The binder covers a largely helical surface of a Gp49 family protein from Bilophila, where small alanine and serine side chains lie among bulkier hydrophobic, polar and charged ones. The binder is a nanobody of 113 residues. All structures and binding effects described here are computed predictions, not measurements.

Target sequence: MSDLKTYIGVKRIQAEPQERNGKPGYRVIYGPDGYESWSPKDVFEAAYLPISRPDRLMVDDINDFINASDVHVEKRGEKSTLVEIEFPTGWKDYEVSSCVDPANYDEELGKQYALANIASRLWKTLGFVLQWADHGLKTT

Starting nanobody: EVQLVESGGGVVQPGGSLRLSCVASRITFGLFFMAWYRQTPGNQRDWLATIFFTDKTYYADSVKGRFTVSRDNAKNTVYLQMNSLRPEDTALYYCRDILRNYWGQGTLVTVSS

Co-folded model of the target and the binder:
Amino acid sequence: MSDLKTYIGVKRIQAEPQERNGKPGYRVIYGPDGYESWSPKDVFEAAYLPISRPDRLMVDDINDFINASDVHVEKRGEKSTLVEIEFPTGWKDYEVSSCVDPANYDEELGKQYALANIASRLWKTLGFVLQWADHGLKTT
Amino acid sequence: EVQLVESGGGVVQPGGSLRLSCVASRITFGLFFMAWYRQTPGNQRDWLATIFFTDKTYYADSVKGRFTVSRDNAKNTVYLQMNSLRPEDTALYYCRDILRNYWGQGTLVTVSS
């Protein structure tokens, strides 16, 4: 029986586009010691997303992530808007926005309300990831 | 905790203009769903305008065409540009983070001759 255990980790890196041997890719810089590698374009882009600042998320980062997502909007009943979003990771999220009086139903307003709730949850989720990528885990 | 601080209120003649600002502290949150309200003594707060993080905007009929909401993400600031002001626009103006239900302290606008 093997003693292998499964681990996950996250990284914050810096990178720039760089061709190597005629192939598109990225020059990748790791951590404070400046270790470098090169990654093929398809491998790099499956693993990393840009953020606008090195140490915090901005509203524009969340908006960009949502704009890269697949959004479906559907009226449910007389007064509710259902939003289904599939993020670039393949993860899905759902939000429903409802008005009190069906006469006030406005699908676009409902969509914006739902997206704002989704964005707020994304802020927490991606903020957790960034904290981990930037600071690692505390040891005791 | 979010802290919202409005500014830019003052006294202005009818037909005048003012620009209100709402600055949010605590950069650990995003301003995804912001709104402006106003209140006269003895009345409930009235909704005026909303701005979403997508830059989609909505206005109450009473201010449509005269008021414009906008934002500057780099400054964590939302603005209310008020034009063609009328005496009935005299009120205490509040910004609100809808998702977190946080209110600022308000800034007073007085429109009088």
């Amino acid at each position: 029986m093997s003693d292998l255990k499964t681990y996950i980790g996250v990284k914050r890196i810096q990178a720039e586009p760089q061709e190597r041997n005629g192939k598109p890719g990225y020059r990748v810089i790791y951590g404070p010691d400046g270790y470098e590698s090169w990654s093929p374009k398809d491998v790099f882009e499956a693993a990393y997303l840009p953020i606008s600042r090195p140490d915090r998320l901005m509203v524009d980062d969340i908006n960009d992530f949502i704009n890269a997502s697949d959004v479906h909007v559907e009226k449910r009943g007389e007064k509710s808007t259902l939003v289904e979003i599939e993020f670039p990771t393949g993860w899905k999220d759902y939000e429903v926005s409802s008005c009190v009086d069906p006469a006030n139903y406005d699908e676009e307003l409902g969509k914006q309300y739902a997206l704002a709730n989704i964005a707020s949850r994304l802020w927490k989720t991606l903020g957790f990831v960034l904290q981990w990528a930037d600071h690692g885990l505390k040891t005791t | 905790e979010v802290q919202l601080v409005e500014s830019g209120g003052g006294v202005v003649q009818p037909g005048g203009s003012l620009r209100l600002s709402c600055v949010a502290s605590r950069i650990t949150f995003g301003l995804f769903f912001m709104a402006w309200y106003r209140q006269t003594p003895g009345n409930q707060r009235d909704w005026l305008a909303t701005i979403f993080f997508t830059d989609k905007t909505y206005y109450a009929d009473s201010v449509k065409g005269r008021f414009t909401v906008s934002r500057d993400n780099a400054k964590n600031t939302v603005y209310l540009q008020m034009n063609s002001l009328r005496p009935e626009d005299t009120a205490l103006y509040y910004c609100r983070d809808i998702l977190r239900n946080y209110w600022g302290q308000g800034t007073l606008v007085t429109v009088s001759s």

Numbering is sequential along each chain and follows no antibody scheme. Substituted residues always belong to the binder, and the partners they touch belong to the target. Each variant is built on and compared with the incumbent, the best design so far.

The first variant combines F32K in CDR1 with F53Y in CDR2. F32 lies against target V59, I62, A116, A119, S120 and W123, and F53 against N63, I66, L115, A116 and A119. Computed binding is far weaker, and no reliable pose emerges. A charge and a hydroxyl may both be costly to bury on this mostly nonpolar surface.

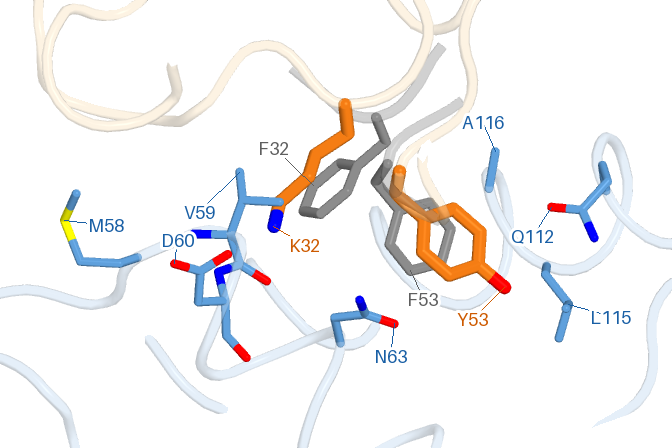
F32K and F53Y, laid onto the earlier pose near target V59, N63 and A116, with old side chains gray, new ones orange and target residues blue. Dashes in these pictures mark polar contacts in a single prediction; the description keeps to bonds found in a majority of the models.

F33L changes a CDR1 ring touching target Y113 and A116, while F53S changes the ring beside I66 and L115. Predicted binding is far worse than the incumbent's. The binder cannot be placed with confidence, perhaps because serine leaves that hydrophobic patch uncovered.

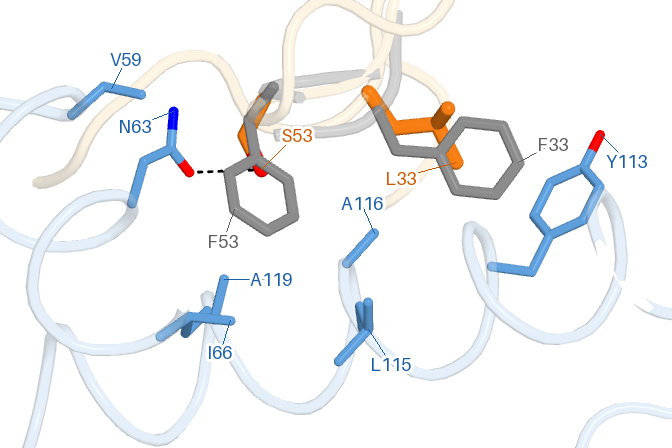
F33L and F53S near target I66, Y113, L115 and A116.

G30P replaces a CDR1 glycine that grazes target V59 and W123, and I98P a CDR3 residue with no steady partner. With both applied, binding is expected to go up. P30 rests against V59 and W123, while P98 still has no lasting contact. Added nonpolar surface and stiffer loops could explain the gain, though neither proline is tested alone. This variant becomes the incumbent.

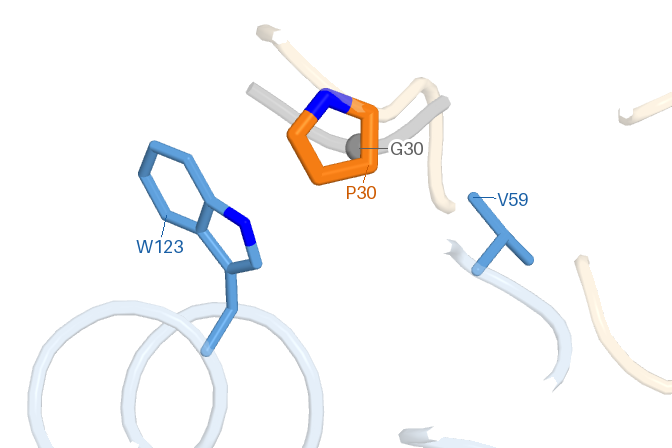
G30P with target V59 and W123.

I27Q alters a CDR1 contact with target R56 and M58, and K56E a CDR2 contact with target Q112. Computed binding is essentially unaltered, so the incumbent stays. Q27 only brushes R56, which binder T28 no longer touches, and E56 keeps Q112 but approaches the like charge of E108. The contacts do not explain why this costs so little.

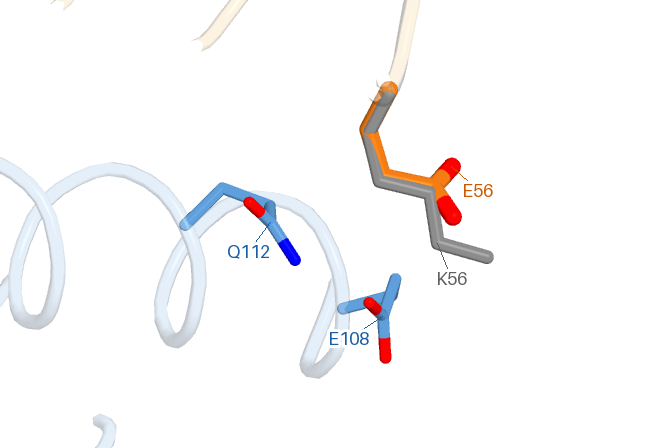
K56E with target E108 and Q112.

T28S in CDR1 and Y58R in CDR2 change residues resting on target R56 and L109, respectively. Predicted binding is worse than the incumbent's. Binder R58 keeps L109 and forms a salt bridge with D106, but S28 merely skims W123, and binder L99 loses target N117. A salt bridge that competes with water may not repay the lost packing.

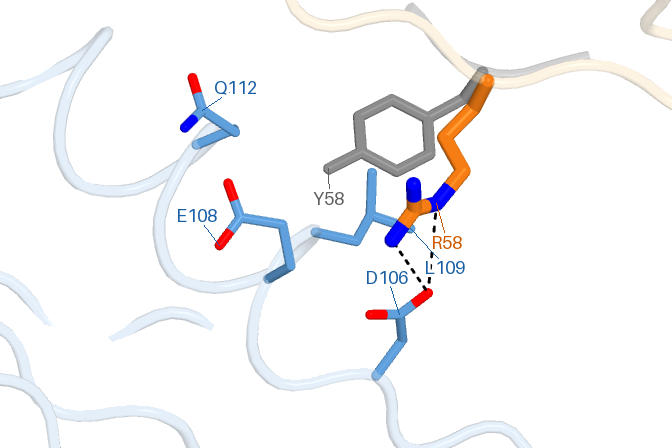
Y58R with target D106, E108 and L109.

F29L replaces a CDR1 ring that grazes target W123, and F52L a CDR2 ring spanning L109, Q112 and Y113. With these applied, modelled binding drops sharply. L29 has no steady partner and L52 retains only Q112. Binder T28 also loses target R56, and binder L99 trades N117 for Y113. Leucine probably cannot cover what F52 did.

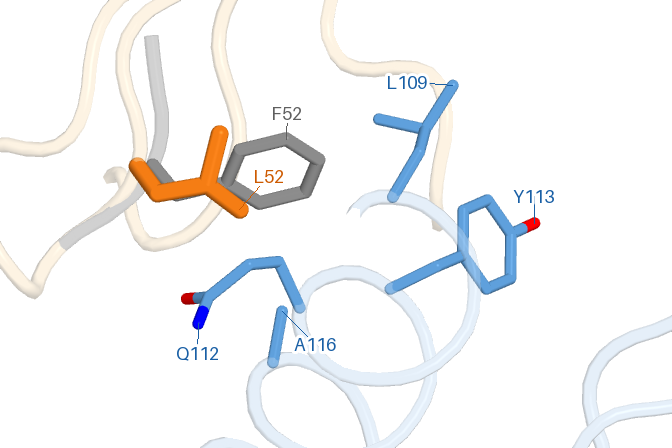
F52L with target L109, Q112 and Y113.

F52M changes that same CDR2 ring, and T54K replaces a nearby threonine hydrogen-bonded to target Q112. The pair is computed to bind far more weakly. There is no dependable pose to inspect, but losing a flat ring and a short polar contact together is a plausible cause.

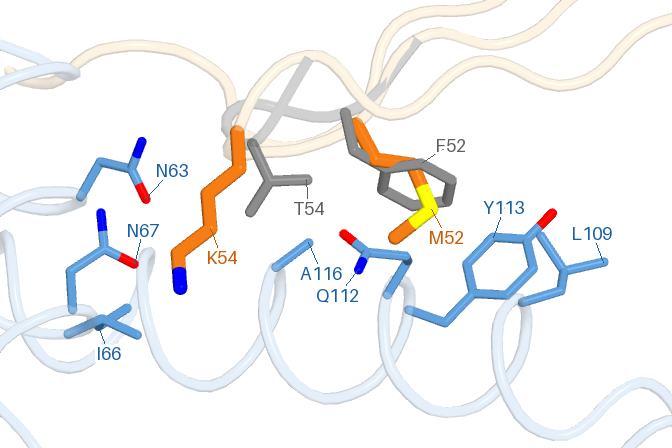
F52M and T54K, laid onto the earlier pose near target L109, Q112 and Y113.

F32L alters the ring against target I62, A119, S120 and W123, while L99M alters a CDR3 contact with A116 and N117. Predicted binding is better than the incumbent's, and both substitutions carry forward. L32 sits over A116, A119 and S120, and M99 touches A116, though binder T28 loses target R56. Since the contacts do not broaden, the gain may reflect a better fit against the small helix residues.

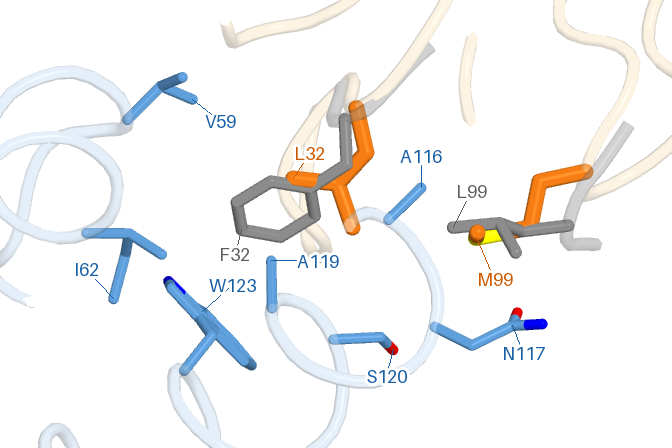
F32L and L99M with target A116, N117, A119 and S120.

F33V shrinks the side chain touching target Y113 and A116, and P98R replaces a proline without a steady partner. With both in place, binding is expected to rise, making this the new incumbent. V33 keeps Y113, and R98 hydrogen-bonds to it. Binder F29 gains target S120, while binder Y58 loses target Q112. Valine may leave room for arginine to reach the tyrosine, but their effects are not separated.

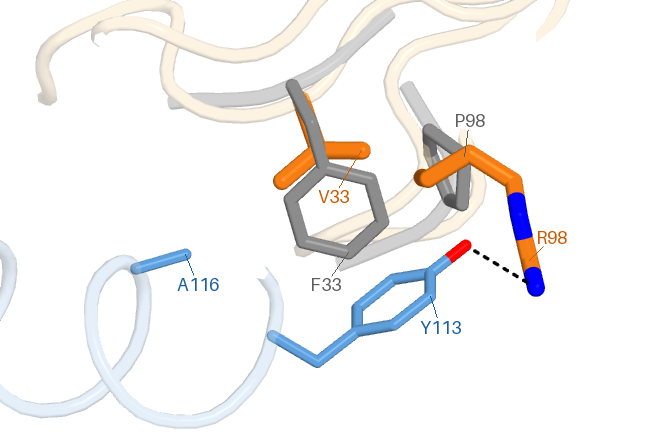
F33V and P98R with target Y113 and A116.

L31F enlarges a CDR1 residue that brushes target V59, and F52Y adds a hydroxyl to the ring on L109, Q112 and Y113. Computed binding is much weaker. F31 finds no steady partner and Y52 loses L109. The hydroxyl may displace the ring, although F31 could also disturb its own loop.

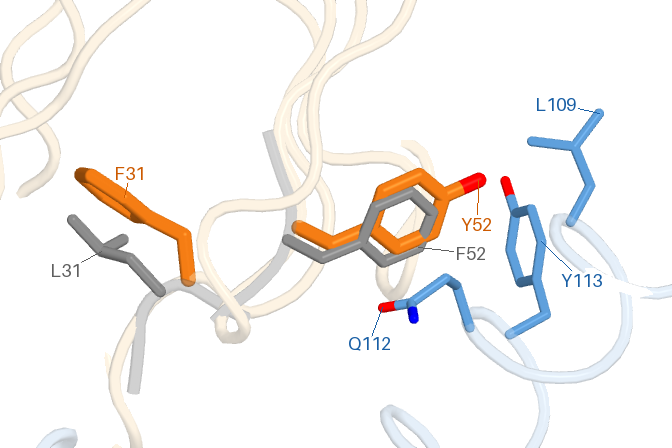
F52Y and L31F, with target L109, Q112 and Y113.

F29D replaces the ring touching target S120, while L32F restores phenylalanine where leucine meets A116, A119 and S120. Predicted binding is on par with that of the incumbent, which stays. D29 makes no lasting contact, and F32 reaches V59, I62, A119, S120 and W123. The wider coverage may offset the loss, or both changes may matter little.

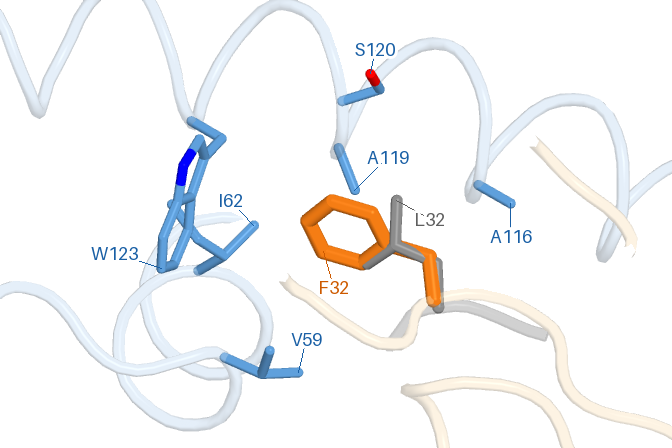
L32F with target V59, I62, A119 and W123.

L32F, at that same site, is next paired with K56S, which shortens a lysine lying along target E108 and Q112. With these applied, modelled binding stays about flat, and neither is kept. F32 touches I62, A119 and S120, and S56 hydrogen-bonds to Q112. Both positions seem to allow some latitude.

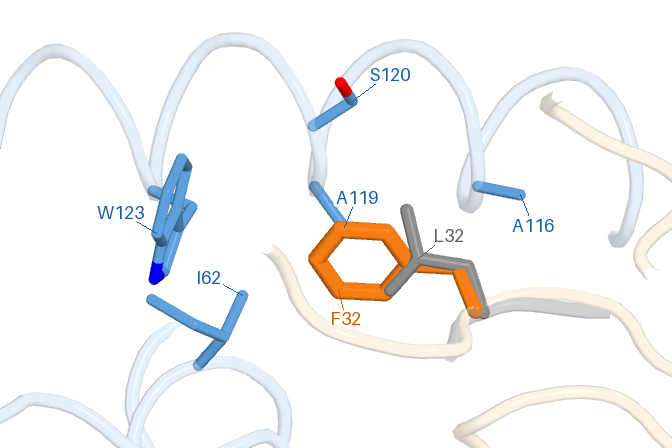
L32F with target I62, A119 and S120.

L31E puts a charge where leucine grazes target V59, and F53W enlarges the ring among N63, I66, L115, A116 and A119. The calculation gives far weaker binding, with no trustworthy pose. Tryptophan may be too large for the space between the helices, and the glutamate could add a penalty.

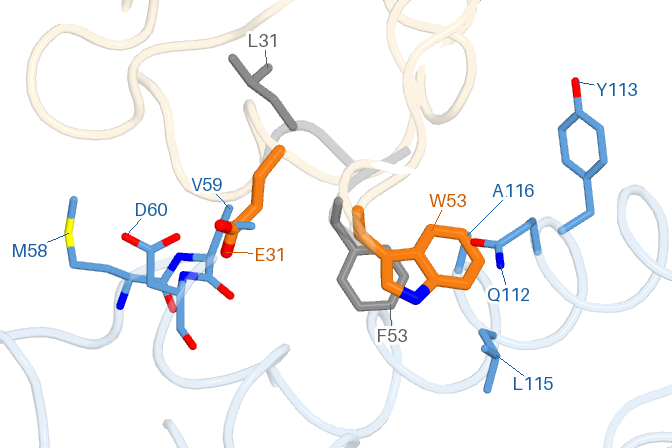
F53W and L31E, laid onto the earlier pose near target V59, D60 and L115.

F52I and F53M exchange the neighboring rings, one on target L109, Q112 and Y113 and the other beside I66 and L115. Predicted binding is far below the incumbent's, and the pose is uncertain. Hydrophobicity alone apparently cannot replace the shape of this pair.

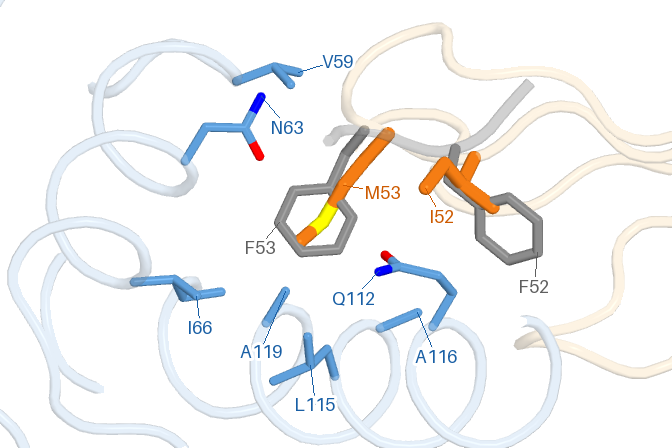
F52I and F53M near target I66, Q112 and L115.

F53I changes the ring between the helices, and T54D the threonine bonded to target Q112. With both applied, binding is expected to fall steeply. D54 keeps the hydrogen bond, but I53 touches only V59. CDR1 contacts shift too: binder F29 moves from target S120 to W123, and binder L32 loses target A116. The branched isoleucine probably fails to fill the ring's site.

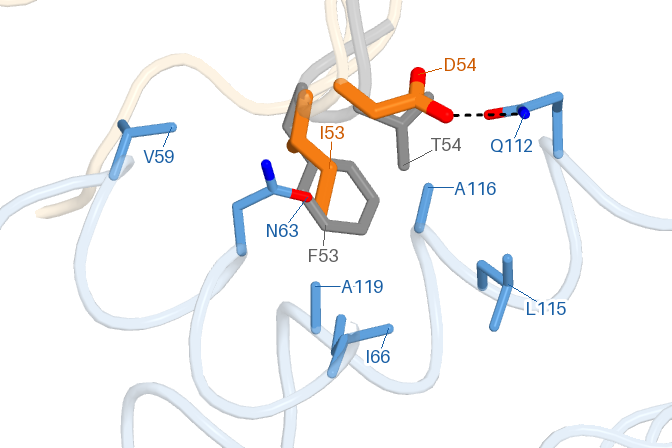
F53I and T54D with target V59, I66, Q112 and L115.

L31M alters the light contact with target V59, and F52S the ring across L109, Q112 and Y113. Computed binding is far weaker, without a settled pose. Serine is likely too small and polar to cover that surface.

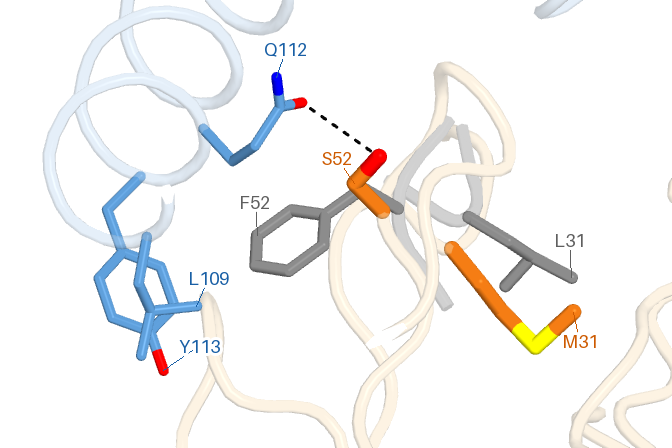
F52S and L31M, with target L109, Q112 and Y113.

F29L changes the contact with target S120, and L32Q the leucine over A116, A119 and S120. Predicted binding is much worse than the incumbent's. L29 rests on W123, while Q32 only skims the helix. An amide probably gains little against alanines, consistent with the earlier lysine variant, though F29L may share the blame.

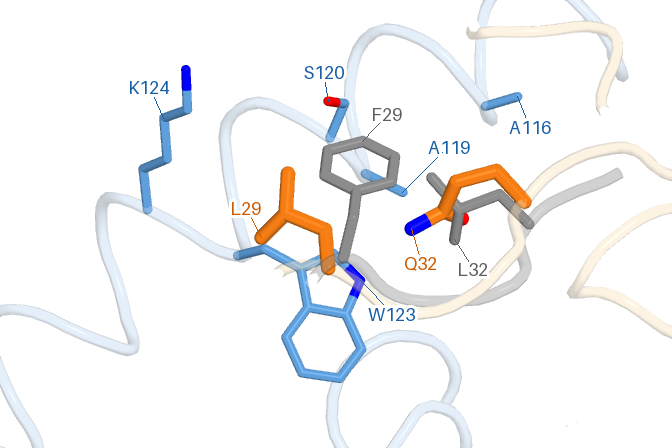
L32Q and F29L with target A116, A119, S120 and W123.

F52L shrinks the side chain on target L109, Q112 and Y113, while F53W enlarges the one beside I66 and L115. With these applied, modelled binding goes far down, and no convincing pose remains. Extra bulk at one position seemingly cannot make up for less at the other.

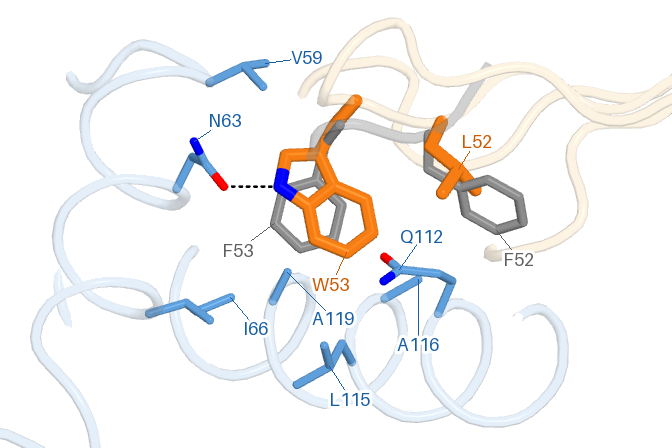
F52L and F53W near target I66, Q112, L115 and A116.

The best design overall carries G30P, F32L, F33V, I98R and L99M relative to the start. It is predicted to bind far better than the starting nanobody, and its interface is modelled with confidence.

Final sequence: EVQLVESGGGVVQPGGSLRLSCVASRITFPLLVMAWYRQTPGNQRDWLATIFFTDKTYYADSVKGRFTVSRDNAKNTVYLQMNSLRPEDTALYYCRDRMRNYWGQGTLVTVSS

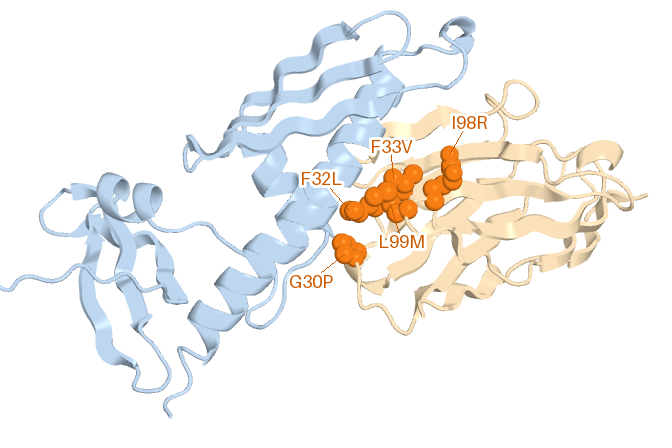
The whole final complex, with the target pale blue, the binder pale orange and side chains that differ from the start as orange spheres.

The predictions favor keeping phenylalanine at binder positions 52 and 53, the first across target L109, Q112 and Y113 and the second among N63, I66, L115, A116 and A119. Every variant that alters either is predicted to bind far worse, even with another aromatic ring, although each carries two substitutions.

Around that pair, they favor proline at binder position 30 against target W123, and leucine or phenylalanine at 32 over A119 and S120. Binder V33 with R98 suits target Y113, and M99 covers A116 and N117. The best design also retains hydrogen bonds from binder T54 to target Q112 and from framework N73 to target D60, along with binder Y58 against target L109. Binder positions 27 and 56 look more permissive. The predictions argue against polar or charged side chains at 32, resizing either CDR2 phenylalanine, and assuming that a new salt bridge will pay for lost packing.